Scientist: The target is a CopG family transcriptional regulator from Hyphomicrobiales.

Target sequence: MLMNQTLKEAIRAVEALPEAEQEELAQALRRMALRKKVEAMLAEAEAEGGEIPQDEVFDRVLRRHGQ

Starting nanobody: QVQLQESGGGLVQAGGSLRLSCAASGSISNIIIIGWYRQAPGKEREQVAGILSSGGTNYADSVKGRFTISRDNDTVYLQMNSLKPEDTAVYYCAALALDPYNPDRVEVYWGQGTQVTVSS

The predicted pose of the binder on its target:
Amino acid sequence: MLMNQTLKEAIRAVEALPEAEQEELAQALRRMALRKKVEAMLAEAEAEGGEIPQDEVFDRVLRRHGQ
Amino acid sequence: QVQLQESGGGLVQAGGSLRLSCAASGSISNIIIIGWYRQAPGKEREQVAGILSSGGTNYADSVKGRFTISRDNDTVYLQMNSLKPEDTAVYYCAALALDPYNPDRVEVYWGQGTQVTVSS
Repeated sequence: MLMNQTLKEAIRAVEALPEAEQEELAQALRRMALRKKVEAMLAEAEAEGGEIPQDEVFDRVLRRHGQ
Repeated sequence: QVQLQESGGGLVQAGGSLRLSCAASGSISNIIIIGWYRQAPGKEREQVAGILSSGGTNYADSVKGRFTISRDNDTVYLQMNSLKPEDTAVYYCAALALDPYNPDRVEVYWGQGTQVTVSS
């Protein structure tokens, strides 16, 4: 899978920052990625069954992320 | 951490309407989805409706066309129309949110519930 060119440019810009700021941005990116994964999982669950109990969706998300 | 407070429950005759509110406070920017569950005596808790922070909604088949979930800032509403005796239950607000301290975790938060009673 090819990485988006805009993302590659952003990573290069981050590499020029101090290590502490690189860590802050990495954590922010991980949180944003998790939100998008959860939103996608919720959308897929709704599309597959039409109606999916929120308990089942919460459980699915928690299992996938080790919770 | 997220705090959820339900309100708007009560006694109503069949065919009537009620509007439930769920006020969210705390780390609300971490919320991904807020929803409503209900539990009648002797039954398992079931999902009623949910709303994503992006605006997408979903509903249980048993309430489609009668209930509407919506959001205004930090408050989520459940408009319940054409109520039936089988809608009688304790209604709970619940939220799935990102963990504020661990970027790889999510947490589930629950309100204390509000009683809805529909008389025939």

Colleague: Every structure and outcome here is a computed prediction, with nothing measured in a lab.

Scientist: Numbering sequentially along each chain, the first step is L98M, R105E, V106L and V108K in the binder's CDR3. L98 rests against target L34 and R35, R105 grazes target L34 and Q67, V106 meets target L34 and L62, and V108 meets target F58. What happens?

Colleague: Predicted binding is reduced, so the starting design remains the current lead. The variant cannot be placed reliably, which leaves its contacts unknown. Putting a charged lysine beside the target's nonpolar F58 may be part of the cost.

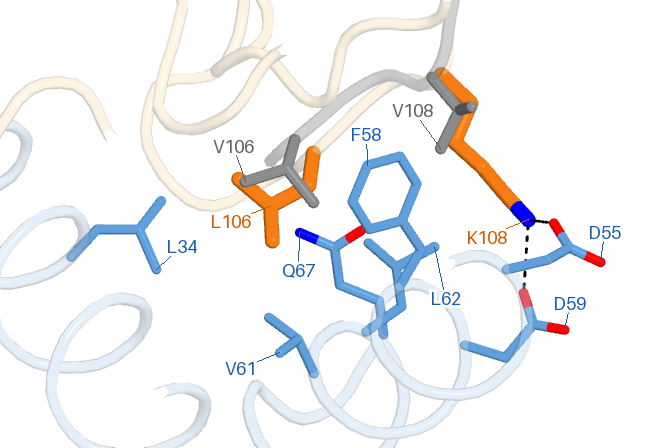
V106L and V108K near target L34, F58 and L62, with old side chains in gray, new ones in orange and target residues in blue. The close-ups each come from a single predicted structure, whose polar contacts are dashed; the text follows the consensus of the predictions, so the two can differ.

Scientist: What about L96G, D104K and V106N, also in CDR3? L96 lies against target F58, D104 forms a salt bridge with target R30, and V106 touches target L34 and L62.

Colleague: That is a large predicted loss, with no dependable pose. Plausibly glycine leaves a gap, lysine repels the target's arginine, and polar asparagine suits the leucines poorly, but their effects cannot be separated.

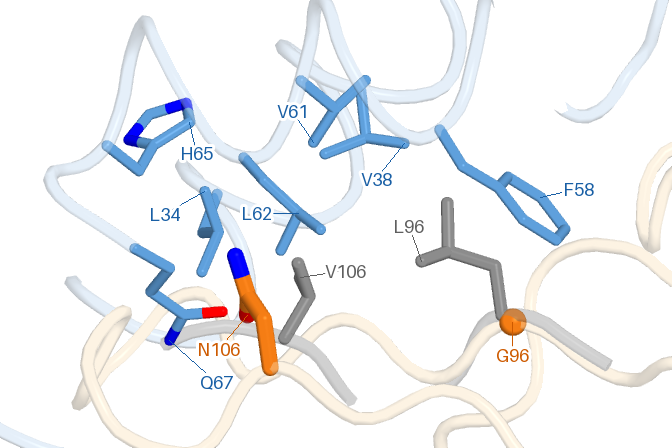
V106N and L96G laid onto the earlier pose, near target L34, F58 and L62.

Scientist: Next come I32E and I33W in CDR1, with P100W and V106L in CDR3. On the target, I32 contacts V38, I33 contacts L42 and F58, P100 brushes R31, and V106 meets L34 and L62.

Colleague: It is a far poorer predicted binder, and its placement is uncertain. A charge beside target V38 could be unfavorable, and the tryptophans may be too bulky.

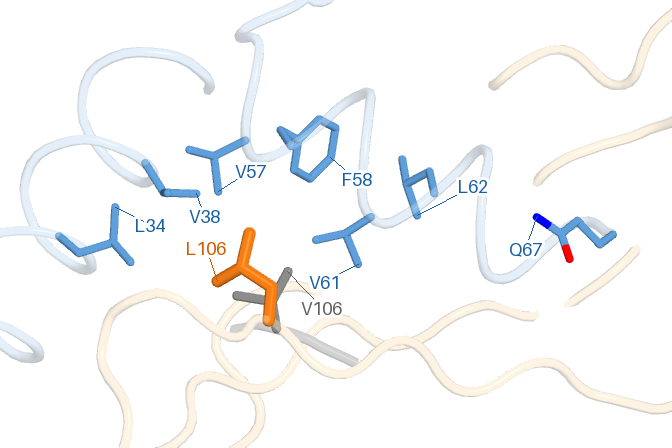
V106L among target L34, V38, V61 and L62.

Scientist: How about G35S in CDR1, G50R in CDR2, and L96P and P103L in CDR3? Both glycines lie just within reach of target Q54, L96 touches target F58, and P103 leans on target R30 and R31.

Colleague: Predicted binding drops sharply, and no clear arrangement emerges. Side chains added at the glycines might crowd the interface, while adding or removing a proline could reshape CDR3.

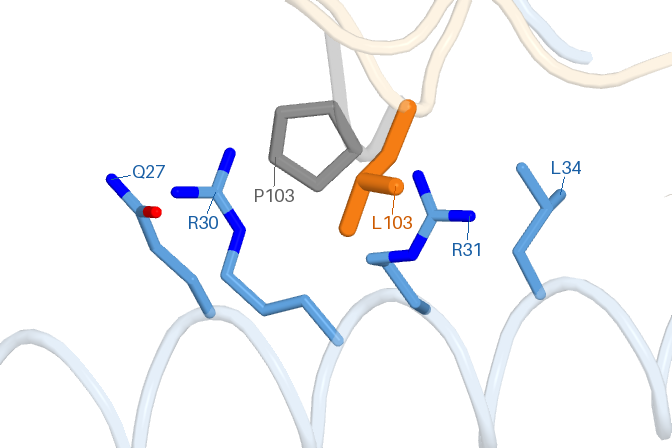
P103L overlaid on the earlier pose, beside target Q27, R30 and R31.

Scientist: Now take N58E and Y59W in CDR2, with A95N and P103Q in CDR3. N58 sits against target E46, Y59 skims target E51, A95 has no stable partner, and P103 meets target R30 and R31.

Colleague: The result is a large predicted loss. Without a trustworthy pose I can only infer a cause, such as repulsion between the new glutamate and target E46.

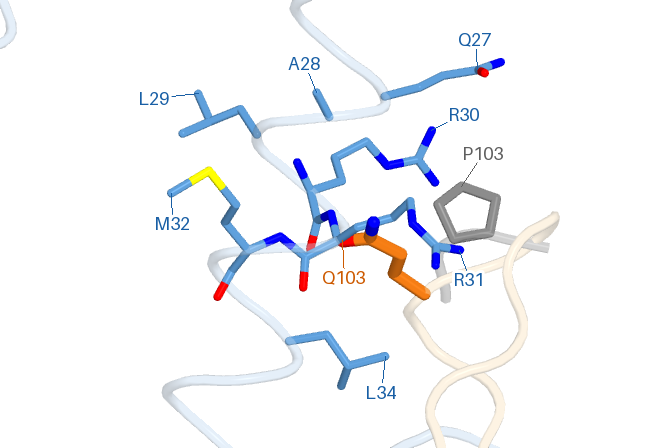
P103Q placed on the earlier pose, near target Q27, R30 and R31.

Scientist: And I32F, A94I and A95Y? In CDR1, I32 touches target V38, while neither CDR3 alanine makes lasting contact with the target.

Colleague: Predicted binding is greatly reduced, with the new contacts unresolved. Phenylalanine may fit poorly beside target V38, or larger residues at the base of CDR3 may disturb the nanobody's own packing.

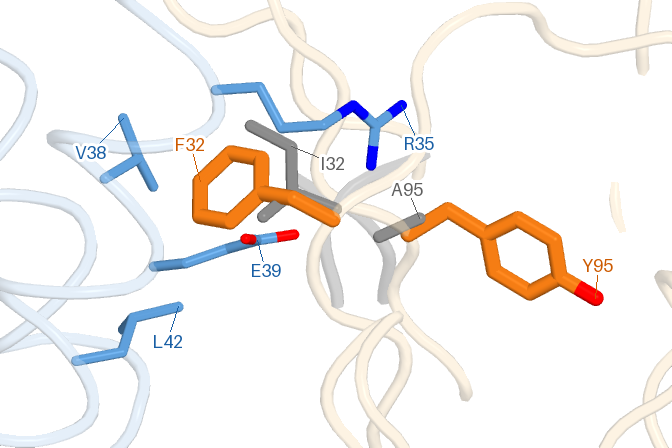
I32F and A95Y superimposed on the earlier pose, with target R35, V38 and L42.

Scientist: This step combines L96W, L98V and V108R in CDR3. L96 and V108 both contact target F58, and L98 lies along target L34 and R35.

Colleague: That makes a poorer predicted binder, with no settled position on the target. The target's F58 may prefer moderate aliphatic neighbors to a big ring and a charge, and valine has less reach than leucine.

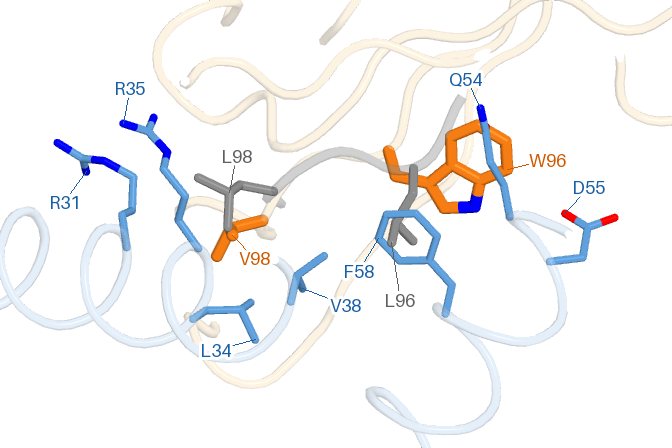
L98V and L96W with target L34, R35 and F58.

Scientist: What do I32T and I33T in CDR1 do alongside L98Y and P103E in CDR3? The isoleucines cover target V38, L42 and F58, L98 meets target L34 and R35, and P103 meets target R30 and R31.

Colleague: They bring a large predicted loss, and the geometry is too uncertain to read. The threonines may cover the nonpolar patch less well, though either CDR3 replacement could matter as much.

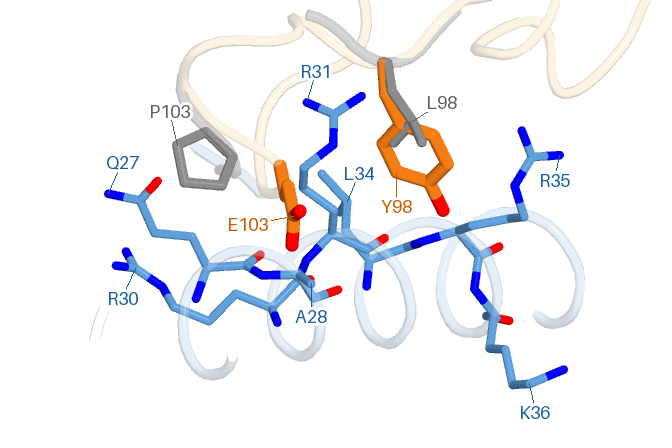
L98Y and P103E laid onto the earlier pose, near target R30, R31, L34 and R35.

Scientist: Then there are G50K and Y59F in CDR2, with L96R in CDR3. G50 and Y59 make glancing contact with target Q54 and E51 respectively, and L96 rests on target F58.

Colleague: Predicted binding is much reduced, again without a reliable pose. Arginine is probably costly to bury against target F58, and lysine may lack room where glycine sat.

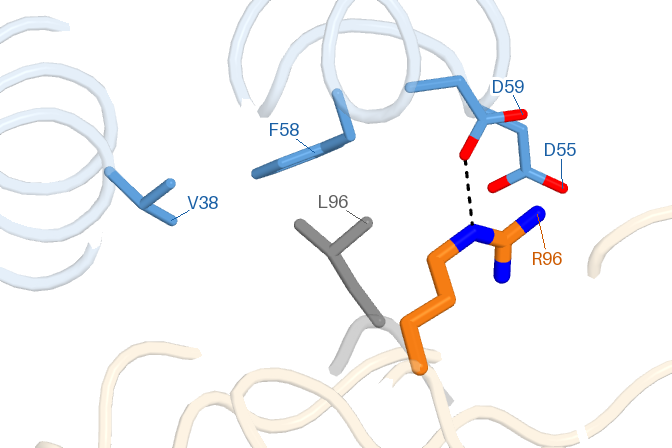
L96R near target V38, D55 and F58.

Scientist: What about I33R in CDR1, plus D104Q and R105L in CDR3? I33 touches target L42 and F58, D104 pairs with target R30, and R105 only brushes target L34 and Q67.

Colleague: It is a predicted loss, so the starting design is still the current lead. The contacts are unclear, but neutral glutamine cannot keep the salt bridge, and arginine may be ill suited to the nonpolar site.

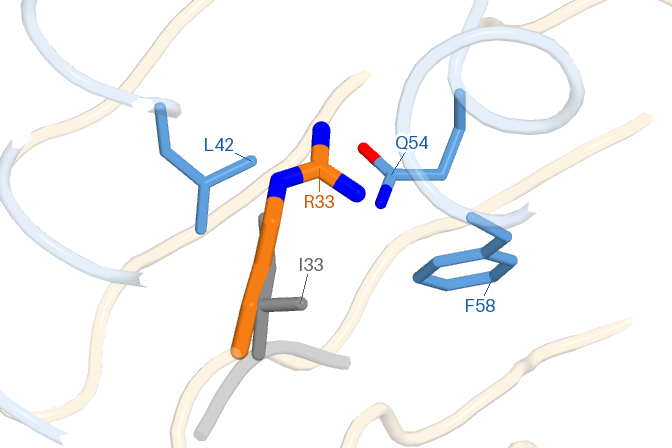
I33R beside target L42, Q54 and F58.

Scientist: Next are S29T in CDR1, with L52R and Y59S in CDR2. S29 has a backbone hydrogen bond with target R35, L52 lies against target L42, and Y59 grazes target E51.

Colleague: Predicted binding is improved, and all three replacements enter the current lead. T29 keeps the backbone bond, R52 forms a salt bridge with target E46, and S59 has no persistent contact. Binder D104 also gains a backbone hydrogen bond with target H65. The new charge pair is a plausible contributor, though this step does not isolate it.

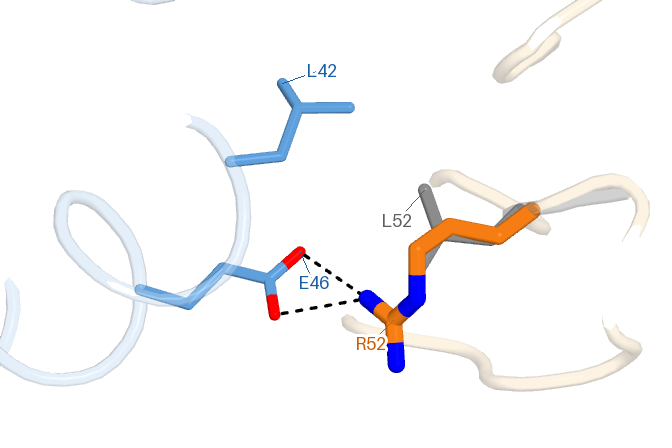
L52R with target L42 and E46.

Scientist: On that lead, what do A95G, L96H, L98I and D104S do in CDR3? A95 skims target F58, L96 presses against it, and L98 lies by target L34 and R35. D104 has its links to target R30 and H65.

Colleague: They give a much poorer predicted binder that cannot be positioned with confidence. Losing the charge opposite target R30 and putting a more polar ring by target F58 could both contribute.

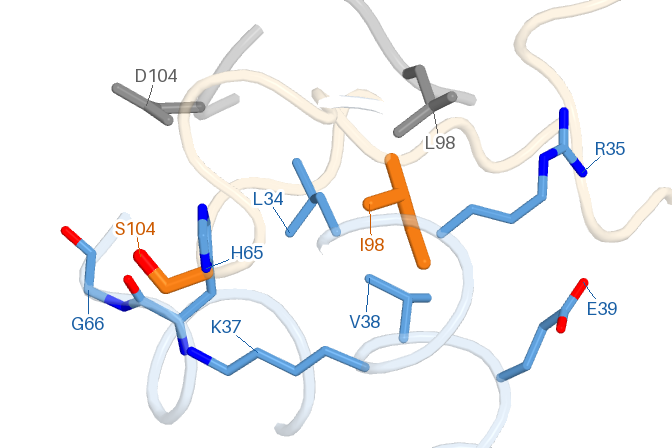
L98I and D104S overlaid on the earlier pose, with target L34, R35 and H65.

Scientist: And R52K in CDR2, with A95G, D99T and V106G in CDR3? R52 pairs with target E46, while A95 and D99 lightly touch target F58 and R31 respectively. V106 contacts target L34 and L62 and has a backbone hydrogen bond with target Q67.

Colleague: Predicted binding is reduced, so the current lead stands. The pose is uncertain. Lysine keeps the positive charge, so I suspect the loss of valine's nonpolar bulk, or a loop loosened by the glycines.

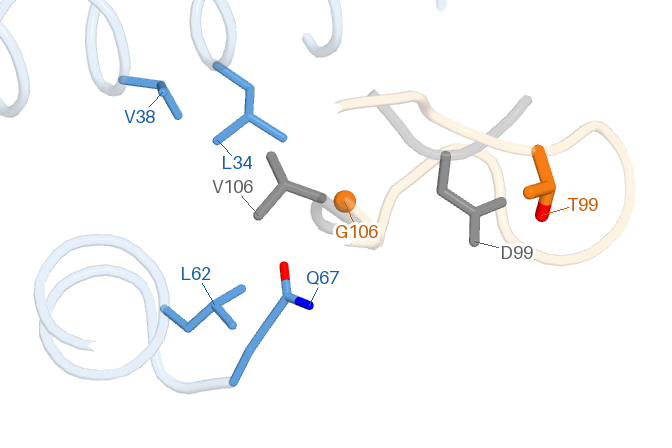
V106G and D99T placed on the earlier pose, with target L34, V38 and L62.

Scientist: Now consider N30D and I33A in CDR1, with G56I and N58S in CDR2. N30 grazes target R35, I33 meets target L42 and F58, and G56 has no regular partner. N58 lies against target E46 and hydrogen bonds to it.

Colleague: This is a large predicted gain, and all four carry into the current lead. The pose shifts. D30 forms a salt bridge with target R31, A33 still touches target F58, I56 rests on target E46, and S58 meets target I52.

Elsewhere, binder I34 gains a backbone hydrogen bond with target Q54. Framework Q47 trades its packing against target Q54 for target I52 and gains a hydrogen bond to target D55. Binder D104 loses its bond to target H65, and binder R105 leaves target Q67. The added charge pair may help, and the smaller alanine may let the binder settle differently, but the credit belongs to the set.

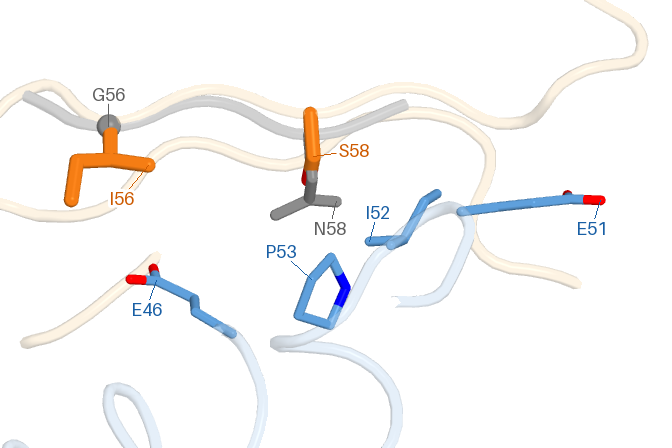
N58S and G56I near target E46, E51 and I52, with the old binder laid onto the new pose.

Scientist: What follows from S58T in CDR2, with L98M and R105T in CDR3? S58 touches target I52, L98 lies against target R31, L34 and R35, and R105 skims target L34 and H65.

Colleague: A large predicted loss, so none is kept. T58 contacts target E46 instead, M98 keeps the same partners, and T105 remains peripheral. Binder I34 loses its backbone bond with target Q54, and binder Q47 loses both its contact with target I52 and its hydrogen bond to target Q54. Binder Q47, R52 and A94 pick up target V57, A43 and F58 respectively, apparently without compensating. Threonine's extra methyl might unsettle this region, though the other replacements cannot be excluded.

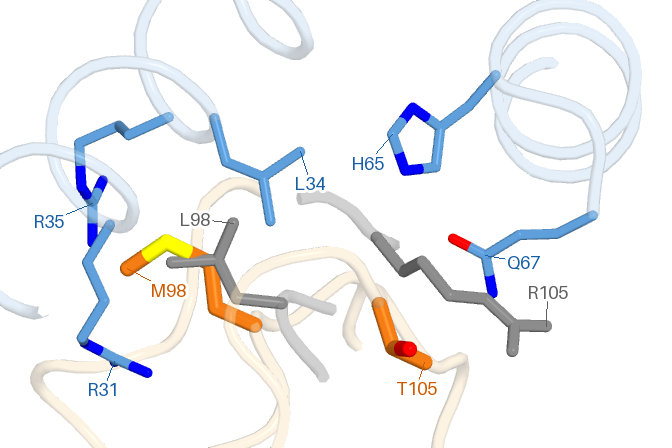
L98M and R105T with target R31, L34, R35 and H65.

Scientist: How about I31T, I32E and A33K in CDR1, with P100S in CDR3? I31 has a backbone hydrogen bond with target R35, I32 contacts target R35 and V38, A33 meets target F58, and P100 brushes target R31.

Colleague: Predicted binding falls steeply, and no credible pose is left to inspect. Charges beside target V38 and F58 are a likely burden, consistent with the earlier steps containing I32E and I33R.

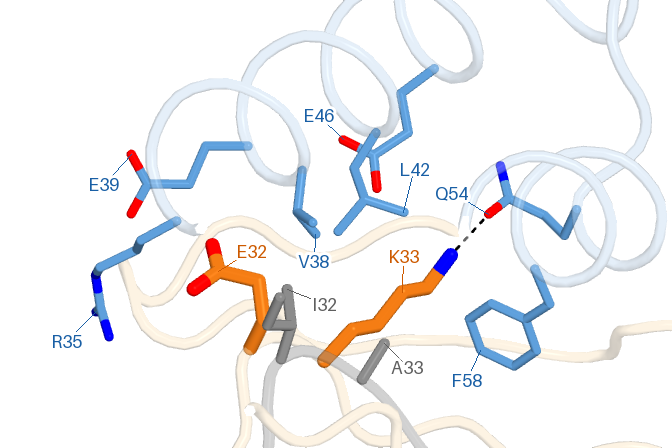
I32E and A33K near target R35, V38, L42 and F58.

Scientist: Which design comes out best overall?

Colleague: The one carrying S29T, N30D, I33A, L52R, G56I, N58S and Y59S. It is a far better predicted binder than the start, with moderate confidence in its modelled interface.

Final sequence: QVQLQESGGGLVQAGGSLRLSCAASGSITDIIAIGWYRQAPGKEREQVAGIRSSGITSSADSVKGRFTISRDNDTVYLQMNSLKPEDTAVYYCAALALDPYNPDRVEVYWGQGTQVTVSS

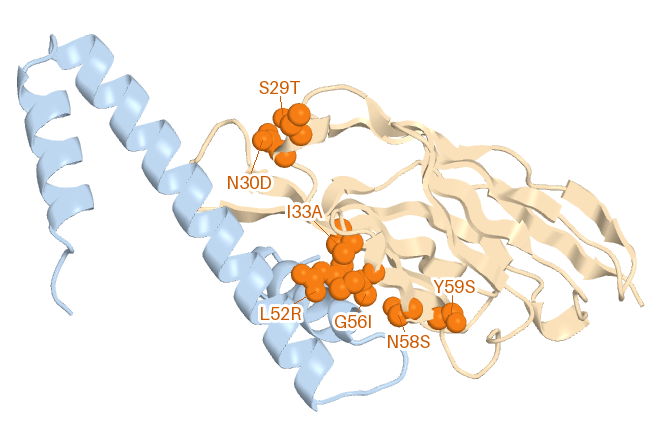
The whole final complex, with the target pale blue, the binder pale orange and side chains that differ from the start as orange spheres.

Scientist: So what does this target want from a binder?

Colleague: The predictions favor aliphatic side chains over the target's helical L34, V38, F58, V61 and L62, supplied by binder I32, L96, L98, V106 and V108. A small alanine suffices at binder position 33 in the final combination.

Around that core they favor complementary charges: binder D30 with target R31, binder D104 with target R30, and binder R52 with target E46, which binder I56 also touches. Binder T29, I31 and S53 hydrogen bond with target R35, the first two through backbone bonds. Binder I34, S58 and framework Y37 and Q47 hold the target's stretch from I52 to D55.

They disfavor sets that put charges or large rings into the nonpolar core, remove the acid at binder 104, or replace binder G50 with a long basic residue. Since every step changes several residues, these preferences are inferred from combinations.